The target is dTDP-fucosamine acetyltransferase: MKSVIVRPFENSDLADAAAALVDVHATDGYPVEGVDEPETWLRSADVIAAWVGEVDGAVVGHVAIMRPHGEDAVSLWMQQSGDKEDQIAVLARLFVVKSARKHAVGERLMQAAMSYAEEHGLRLVLDVMTKDIAAMRLYERLGWREIGQAPHHYGSGQSIDAVCYVAPSS

The starting binder is a nanobody of 115 residues: QVQLQESGGGLVQAGGSLRLSCAASGSISSSAIWTWYRQAPGKQREWVATMQPDGRKNYASSVEGRFTLSRDNAKNTVYLQMNSLKPEDTAVYYCNLELKREFYWGQGTQVTVSS

The predicted pose of the binder on its target:
């Protein structure tokens, strides 16, 4: 019987989370920026909190919530709600290795992030590429609402279609 | 469960007016947030206007000055008064209600503005 755990990210997880990210890129092409420096991609001063998912003691997934830094989803939500930027956090860097996806690790990661945001009075927003049907279905199943569409920008002037969502409030 | 019913849509000539209503059945907390969205054929859903629990209102720039939100708390109903309508306002208009940890959607009401 496999053991599934979702818990707060610790600095000692960085190497294992980076290895999981490389696996996800190899199977899915996420992140579209590539994985040349995966530990650097995972580290950010803007991270408020992060979690890892484990199966049988192995790190297989990750999610973070981040301070806003000019994201279109943040701008859309501020316009619609009148909320201030310091009331908003961005859910980002959600990934689960392909071999672990049948264990609901992604849903549990989302629930951990959503519980943290509720406890700290933060409204979560995210964007997701429109081609990522599985992620969009997950967010809608968890009660998130589409708030608009905006291109996701990457590389040197490249963009891809994305949908922006807001989490339900408590 | 809360159910929403939109009404008031229809066909109108450019420059005309319509008033949409969204009525909620069931208990509505004082924390209710009401939002109108619209979707034209072949286009993405677009935010129109939001009413906060304290009565503050926000409008999309495309409708500001022409559309007005109001509500009747005794009837659990929000209204969207749409004046100076243009053909580009043609869409299905959807009411959304946020209560606690849930969003509720109506089935939509068609607005058609002829030139």
């Amino acid at each position: 019987m496999k053991s599934v755990i979702v818990r707060p990210f610790e600095n000692s997880d960085l190497a294992d989370a980076a290895a999981a990210l490389v696996d996800v890129h190899a199977t899915d092409g996420y992140p579209v920026e590539g994985v040349d420096e995966p530990e650097t991609w995972l580290r950010s001063a803007d991270v408020i909190a992060a979690w890892v998912g484990e199966v049988d003691g192995a790190v297989v997934g990750h999610v973070a919530i981040m301070r806003p830094h000019g994201e279109d989803a943040v701008s859309l939500w501020m316009q619609q709600s009148g909320d201030k930027e310091d009331q908003i956090a961005v859910l980002a860097r959600l990934f689960v290795v392909k071999s672990a996806r049948k264990h609901a690790v992604g849903e549990r990661l989302m629930q951990a992030a959503m519980s943290y945001a509720e406890e700290h009075g933060l409204r979560l927003v995210l964007d997701v590429m429109t081609k990522d049907i599985a992620a969009m279905r997950l967010y809608e199943r968890l009660g998130w609402r589409e708030i608009g569409q905006a291109p996701h920008h990457y590389g040197s002037g490249q963009s891809i279609d994305a949908v922006c969502y807001v989490a339900p409030s408590s | 469960q809360v159910q929403l019913q939109e009404s008031g849509g229809g066909l109108v000539q450019a420059g005309g007016s319509l008033r949409l209503s969204c009525a909620a059945s069931g208990s509505i907390s004082s924390s209710a947030i009401w939002t109108w969205y619209r979707q034209a054929p072949g286009k993405q859903r677009e935010w129109v206007a939001t009413m906060q629990p304290d009565g503050r209102k926000n409008y999309a720039s495309s409708v500001e000055g022409r559309f007005t939100l109001s509500r009747d708390n005794a009837k659990n109903t929000v209204y969207l008064q749409m004046n100076s309508l243009k053909p580009e306002d043609t869409a299905v208009y959807y009411c959304n209600l946020e209560l606690k940890r849930e969003f509720y959607w109506g089935q939509g009401t068609q607005v058609t503005v002829s030139s």

The site on the target includes a helical stretch from Gln79 to Ser81, strands bearing Arg123, Arg145 and Gln149, and a loop from Ala167 to Ser170. The binder's framework and CDR2 meet the helix, its CDR3 meets the loop, and its Tyr37, Asn96, Phe103 and Trp105 gather around the target's Arg145. Numbering is sequential along each chain and follows no antibody scheme. Every structure and binding outcome here is computed rather than measured.

The first mutant puts tryptophan in place of Asn96 and glutamine in place of Phe103, both in CDR3. Asn96 hydrogen-bonds to the target's Arg145, while Phe103 rests against Arg145, Ala167 and Pro168. Given these mutations, binding is expected to diminish. The mutant has no reliable placement on the target. Crowding near Arg145 or loss of the phenyl ring could be responsible, and the starting sequence remains the working design.

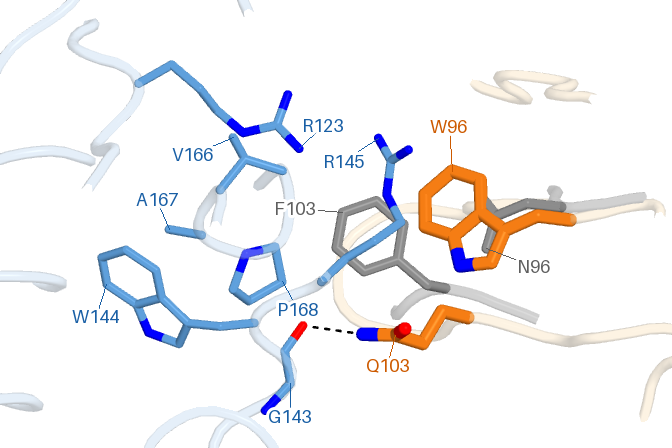
Tryptophan in place of Asn96 and glutamine in place of Phe103 near target Arg145 and Pro168, with old side chains gray, new ones orange and target residues blue. Here and below, any dashes link polar atoms that lie close in one sampled model; the description keeps to bonds found in a majority of the models.

Next comes asparagine in place of Ser31, a CDR1 residue with no consistent target contact. This mutant's affinity is estimated to be close to that of the working design. Asn31 finds no partner either, which probably explains the result, although the binder's Phe103 picks up contact with the target's Gly143. The mutation is not kept.

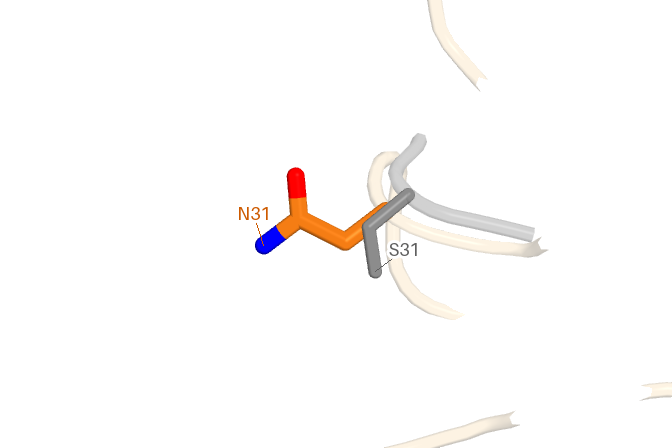
Asparagine in place of Ser31, with no target residue near enough to draw.

Another mutant has phenylalanine in place of Glu98 and leucine in place of Arg101. These CDR3 residues form salt bridges with the target's Arg123 and Glu118, respectively, and both hydrogen-bond to its Ser169. Were the binder to take on this pair, the predicted result would be a large loss of binding. No dependable complex emerges, plausibly because hydrophobic side chains cannot replace the charge pairing. The pair is dropped.

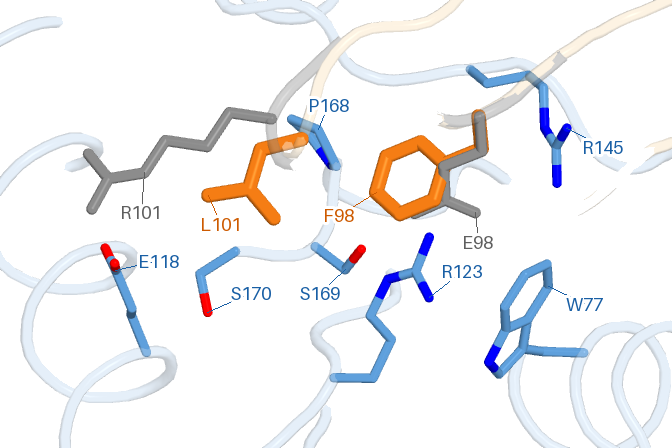
Phenylalanine in place of Glu98 and leucine in place of Arg101, overlaid on the earlier pose near target Glu118, Arg123 and Ser169.

Asparagine in place of Ser31 returns, now with glutamine in place of Leu99 in CDR3. Neither original residue steadily touches the target. Given both mutations, the model expects improved binding. The new side chains also lack steady contacts, but the binder's Arg101 now lies against the target's Ser169. Since Asn31 alone changes little, Gln99 probably matters, by itself or in combination, though the contacts do not show how. Both enter the working design.

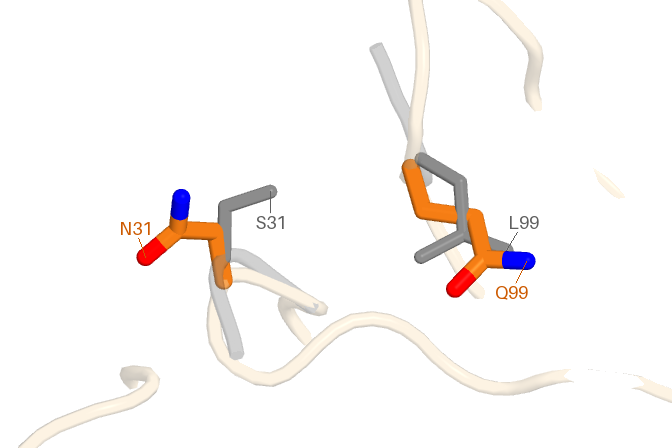
Glutamine in place of Leu99 and asparagine in place of Ser31, with no target residue within drawing range.

In CDR2, methionine goes in place of Asn58, which in the working design only grazes the target from Gln79 to Gly82. The mutant's estimated affinity is higher than that of the working design. Met58 settles against Gln80, Ser81 and Gly82, suggesting that a longer, flexible, nonpolar side chain covers this helix end better. It is carried forward.

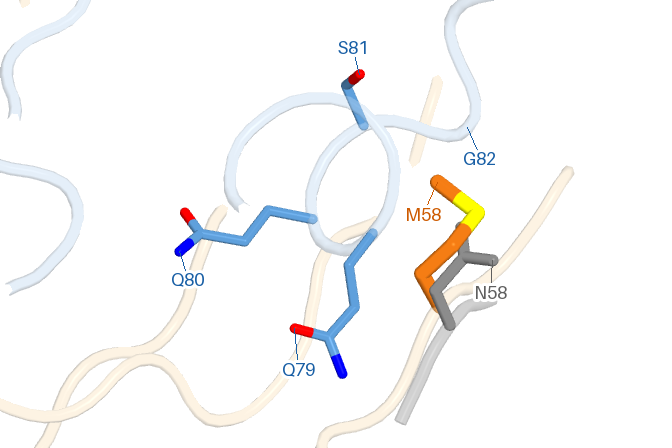
Methionine in place of Asn58, beside target Gln79, Gln80, Ser81 and Gly82.

The next mutant combines leucine in place of Ile33, in CDR1, with glutamine in place of Glu98. Ile33 brushes the target's Arg123, the salt-bridge partner of Glu98. Were the binder to adopt both, predicted binding would fall steeply. The new contacts cannot be assigned with confidence. Glutamine keeps glutamate's shape without its charge, so the lost salt bridge is a likely cause, though Leu33 may contribute. Neither is kept.

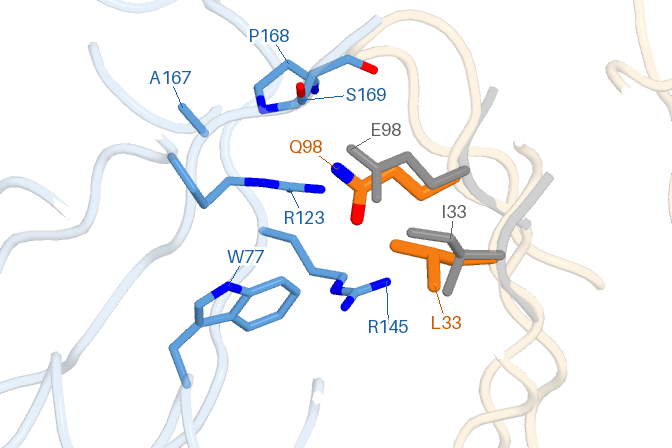
Glutamine in place of Glu98 and leucine in place of Ile33, overlaid on the earlier pose near target Trp77, Arg123 and Ser169.

Now consider threonine in place of Met58, which lies against the target's Gln80, Ser81 and Gly82. Given this mutation, expected binding is greatly diminished. Thr58 hydrogen-bonds to the backbone of Gln80, but the packing is gone, as is a hydrogen bond from the binder's Arg45 to the backbone of the target's Glu146. The new polar contact apparently cannot make up for these losses, and Met58 stays.

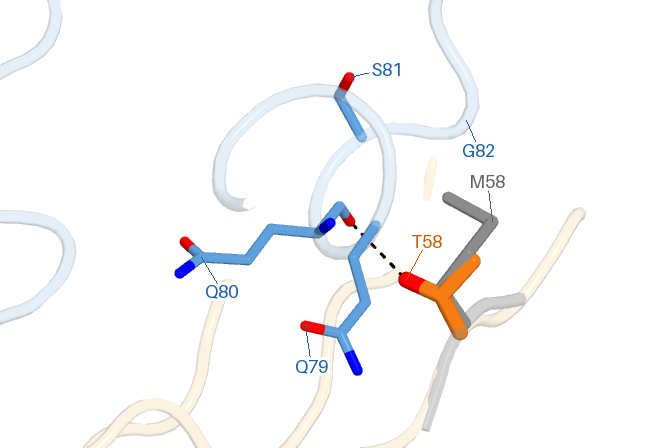
Threonine in place of Met58, beside target Gln80, Ser81 and Gly82.

Nearby in CDR2, phenylalanine goes in place of Arg56, which hydrogen-bonds to the backbone of the target's Gly82. Affinity is estimated to be far below that of the working design, and the mutant's position on the target is uncertain. A phenyl ring cannot donate arginine's hydrogen bond, which may help secure the helix end. Arg56 is retained.

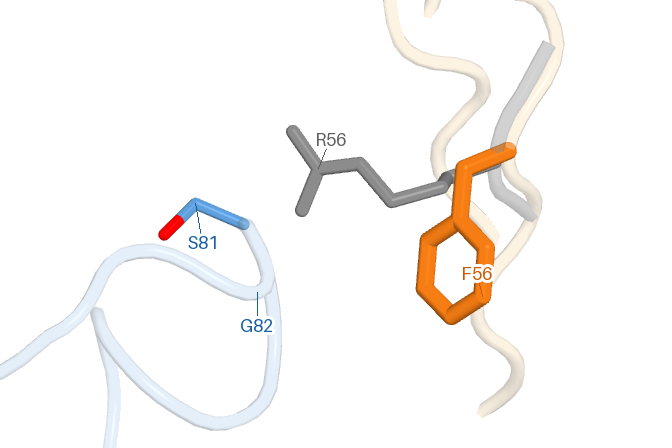
Phenylalanine in place of Arg56, overlaid on the earlier pose beside target Ser81 and Gly82.

A single mutation puts threonine in place of Glu98, which pairs with the target's Arg123 and hydrogen-bonds to the backbone of Ser169. Were the binder to take it on, the computed result would be a severe loss of binding. No convincing arrangement is found. This mutant isolates position 98, where a short, neutral side chain presumably lacks the reach and charge that Arg123 calls for. Glu98 stays.

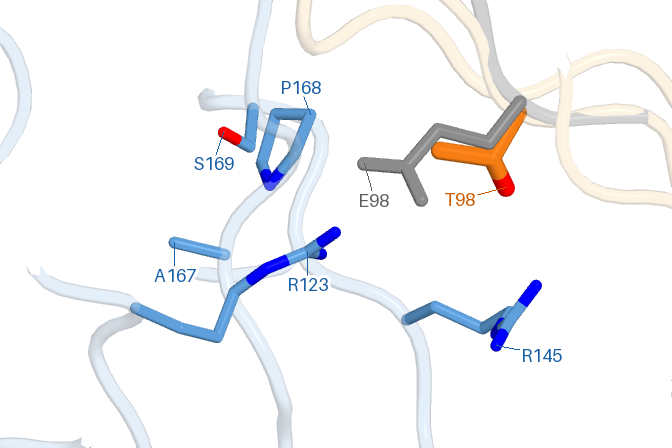
Threonine in place of Glu98, overlaid on the earlier pose near target Arg123 and Ser169.

Tyrosine in place of Phe103 adds a hydroxyl to a ring that sits against the target's Trp144, Arg145, Val166, Ala167 and Pro168. Given this addition, the model expects much weaker binding. It cannot place the mutant reliably, but a reasonable inference is that the niche has no room or no partner for the hydroxyl. The working design keeps phenylalanine.

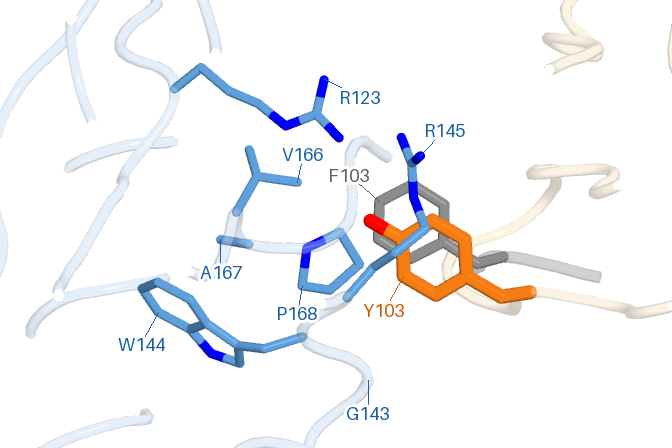
Tyrosine in place of Phe103, among target Trp144, Arg145, Val166, Ala167 and Pro168.

The following mutant carries serine in place of Met58 and aspartate in place of Glu98, changing the residues that meet the target's helix end and Arg123. Its affinity is estimated to be much lower than the working design's, with no trustworthy structure to inspect. Aspartate keeps the charge with less reach, and serine offers little packing surface. Either could explain the loss, and both are set aside.

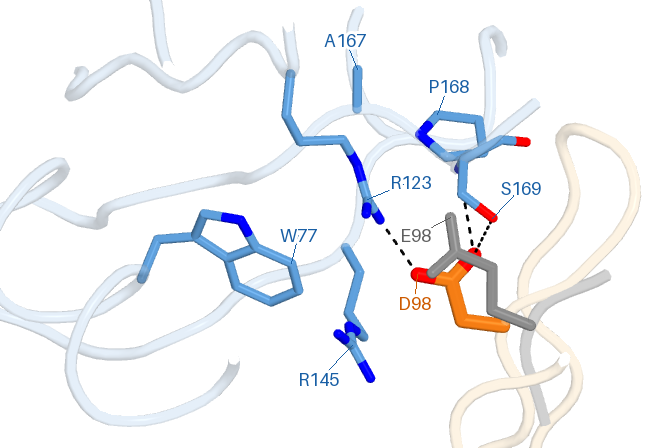
Aspartate in place of Glu98, near target Arg123, Arg145 and Ser169.

In CDR1, aspartate goes in place of Thr35, which lightly touches the target's Arg145. Were the binder to acquire this charge, modelled binding would drop sharply. No well-defined complex results. Although an acid near arginine looks attractive, it may lose its surrounding water without achieving the geometry of a salt bridge. Thr35 remains.

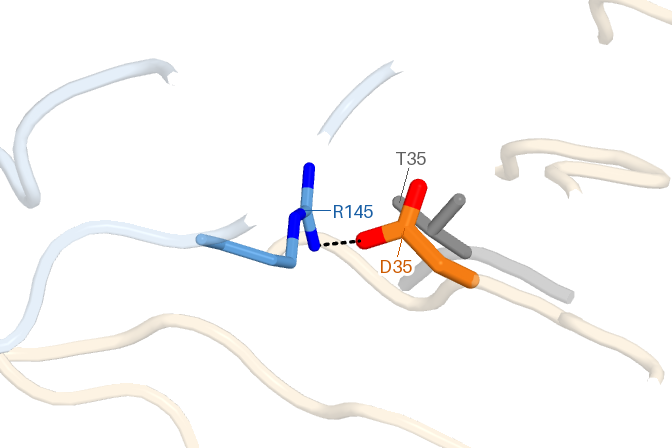
Aspartate in place of Thr35, beside target Arg145.

In CDR3, lysine goes in place of Glu102, which lightly touches the target's Pro168. Given this charge reversal, binding is expected to improve. Lys102 makes the same glancing contact, so direct interactions do not explain the gain, though longer-range electrostatics or a change in the loop's preferred shape might. Lys102 joins the working design.

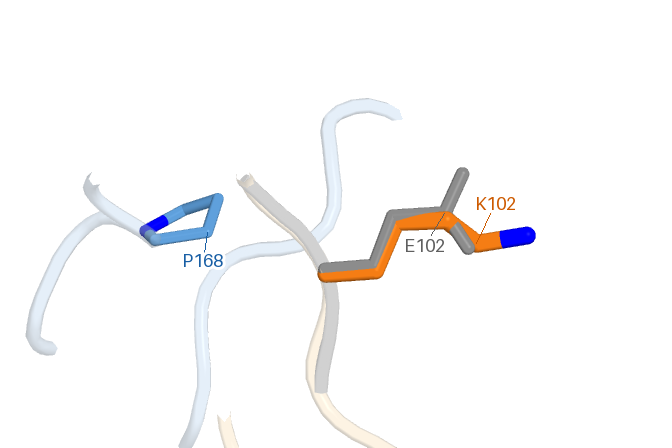
Lysine in place of Glu102, beside target Pro168.

Another pair is histidine in place of Asn96 and glutamate in place of Arg101. Asn96 hydrogen-bonds to the target's Arg145, while Arg101 pairs with Glu118, rests on Ser170 and shares a backbone hydrogen bond with Ser169. Estimated affinity is far lower than that of the working design, and the binding geometry is unresolved. Repulsion between Glu101 and the target's Glu118 is plausible, as is crowding by histidine. The pair is discarded.

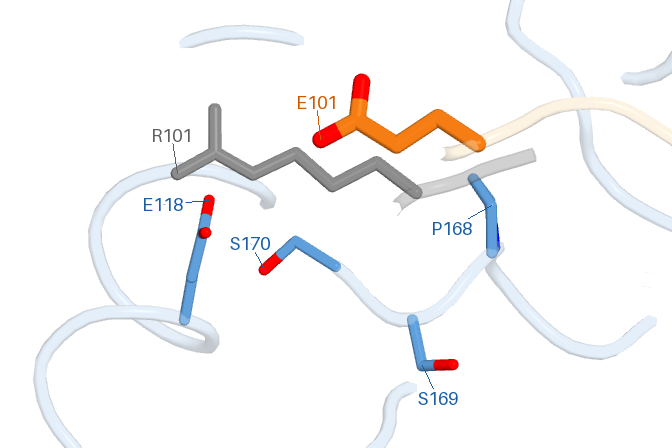
Glutamate in place of Arg101, near target Glu118, Ser169 and Ser170.

Back in CDR2, proline goes in place of Gln52, which hydrogen-bonds to the backbone of the target's Ser81. Were the binder to take on proline, the prediction would be a loss of binding. The binder shifts, bringing Pro52 against the target's Gln80 and Ile33 against its Trp77 and Ser81. The binder's Tyr37 trades its hydrogen bond to Gln80 for one to the Glu146 backbone, while its Gln44 and Trp47 lose packing with the target's Gln149 and Gln79, respectively. Gln52 seems to help hold the interface in register, and it stays.

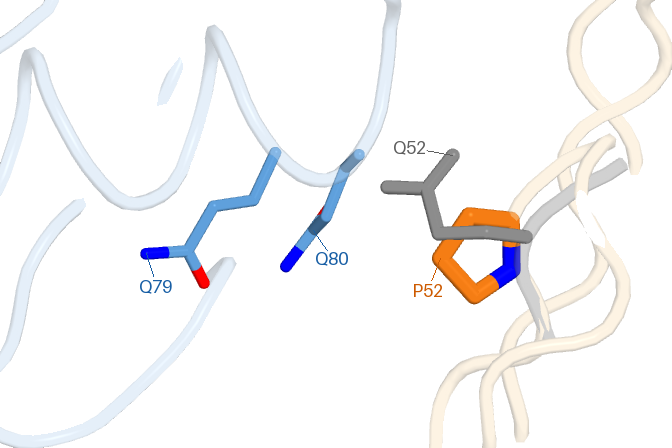
Proline in place of Gln52, with the old binder overlaid on the new pose beside target Gln79 and Gln80.

Tryptophan in place of Asn96 is now paired with threonine in place of Glu98, changing partners of the target's Arg145 and Arg123. Given these mutations, binding is expected to be greatly diminished. The contacts cannot be read reliably. Thr98 alone already brings a large predicted loss, so this mutant says little about tryptophan. Neither is adopted.

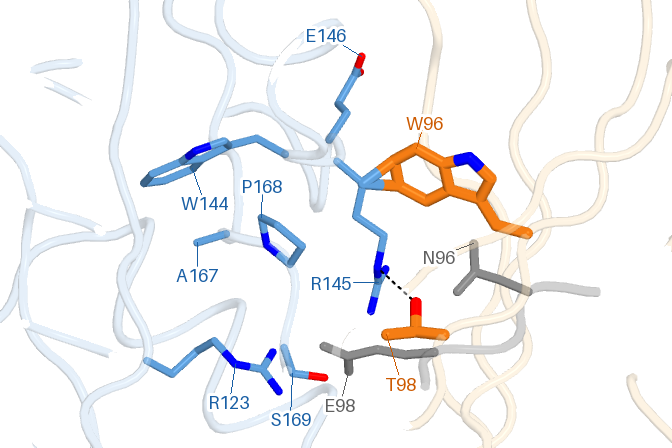
Threonine in place of Glu98 and tryptophan in place of Asn96, near target Arg123, Arg145 and Ser169.

The best design overall carries Asn31, Met58, Gln99 and Lys102. Its interface is confidently modelled, and its predicted binding is far better than that of the starting nanobody.

Its sequence is: QVQLQESGGGLVQAGGSLRLSCAASGSISSNAIWTWYRQAPGKQREWVATMQPDGRKMYASSVEGRFTLSRDNAKNTVYLQMNSLKPEDTAVYYCNLEQKRKFYWGQGTQVTVSS

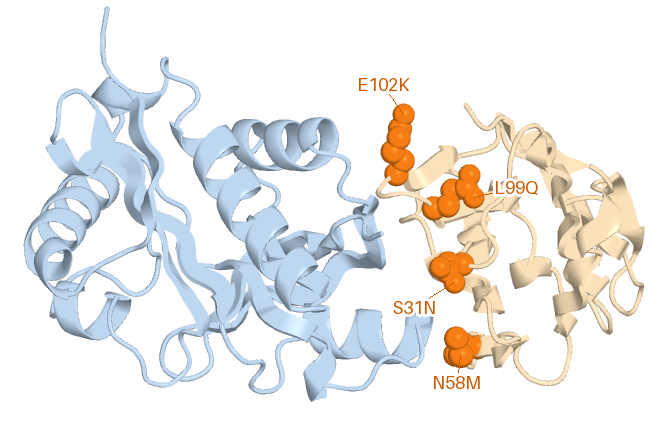
The whole final complex, with the target pale blue, the binder pale orange and side chains that differ from the start as orange spheres.

Against this target, the predictions favor a binder whose CDR3 offers glutamate at 98 to the target's Arg123 and phenylalanine at 103 to the niche between Arg145 and Pro168. They also support keeping Arg101 opposite the target's Glu118 and Asn96 beside its Arg145, although these positions change only in double mutants. The binder's Tyr37, Gln44, Trp47, Thr50 and Trp105 supply further contacts but are untested.

At the target's helix end, the predictions favor hydrogen-bond donors at binder positions 52 and 56, and a long, nonpolar side chain such as methionine at 58. They disfavor removing the charge at 98, adding a hydroxyl at 103, or placing aspartate at 35, proline at 52, phenylalanine at 56 or a short polar residue at 58. The predicted gains come from positions that touch the target lightly or not at all before mutation, as with Met58, Lys102 and Gln99 alongside Asn31, while the established salt bridges and aromatic packing stay intact.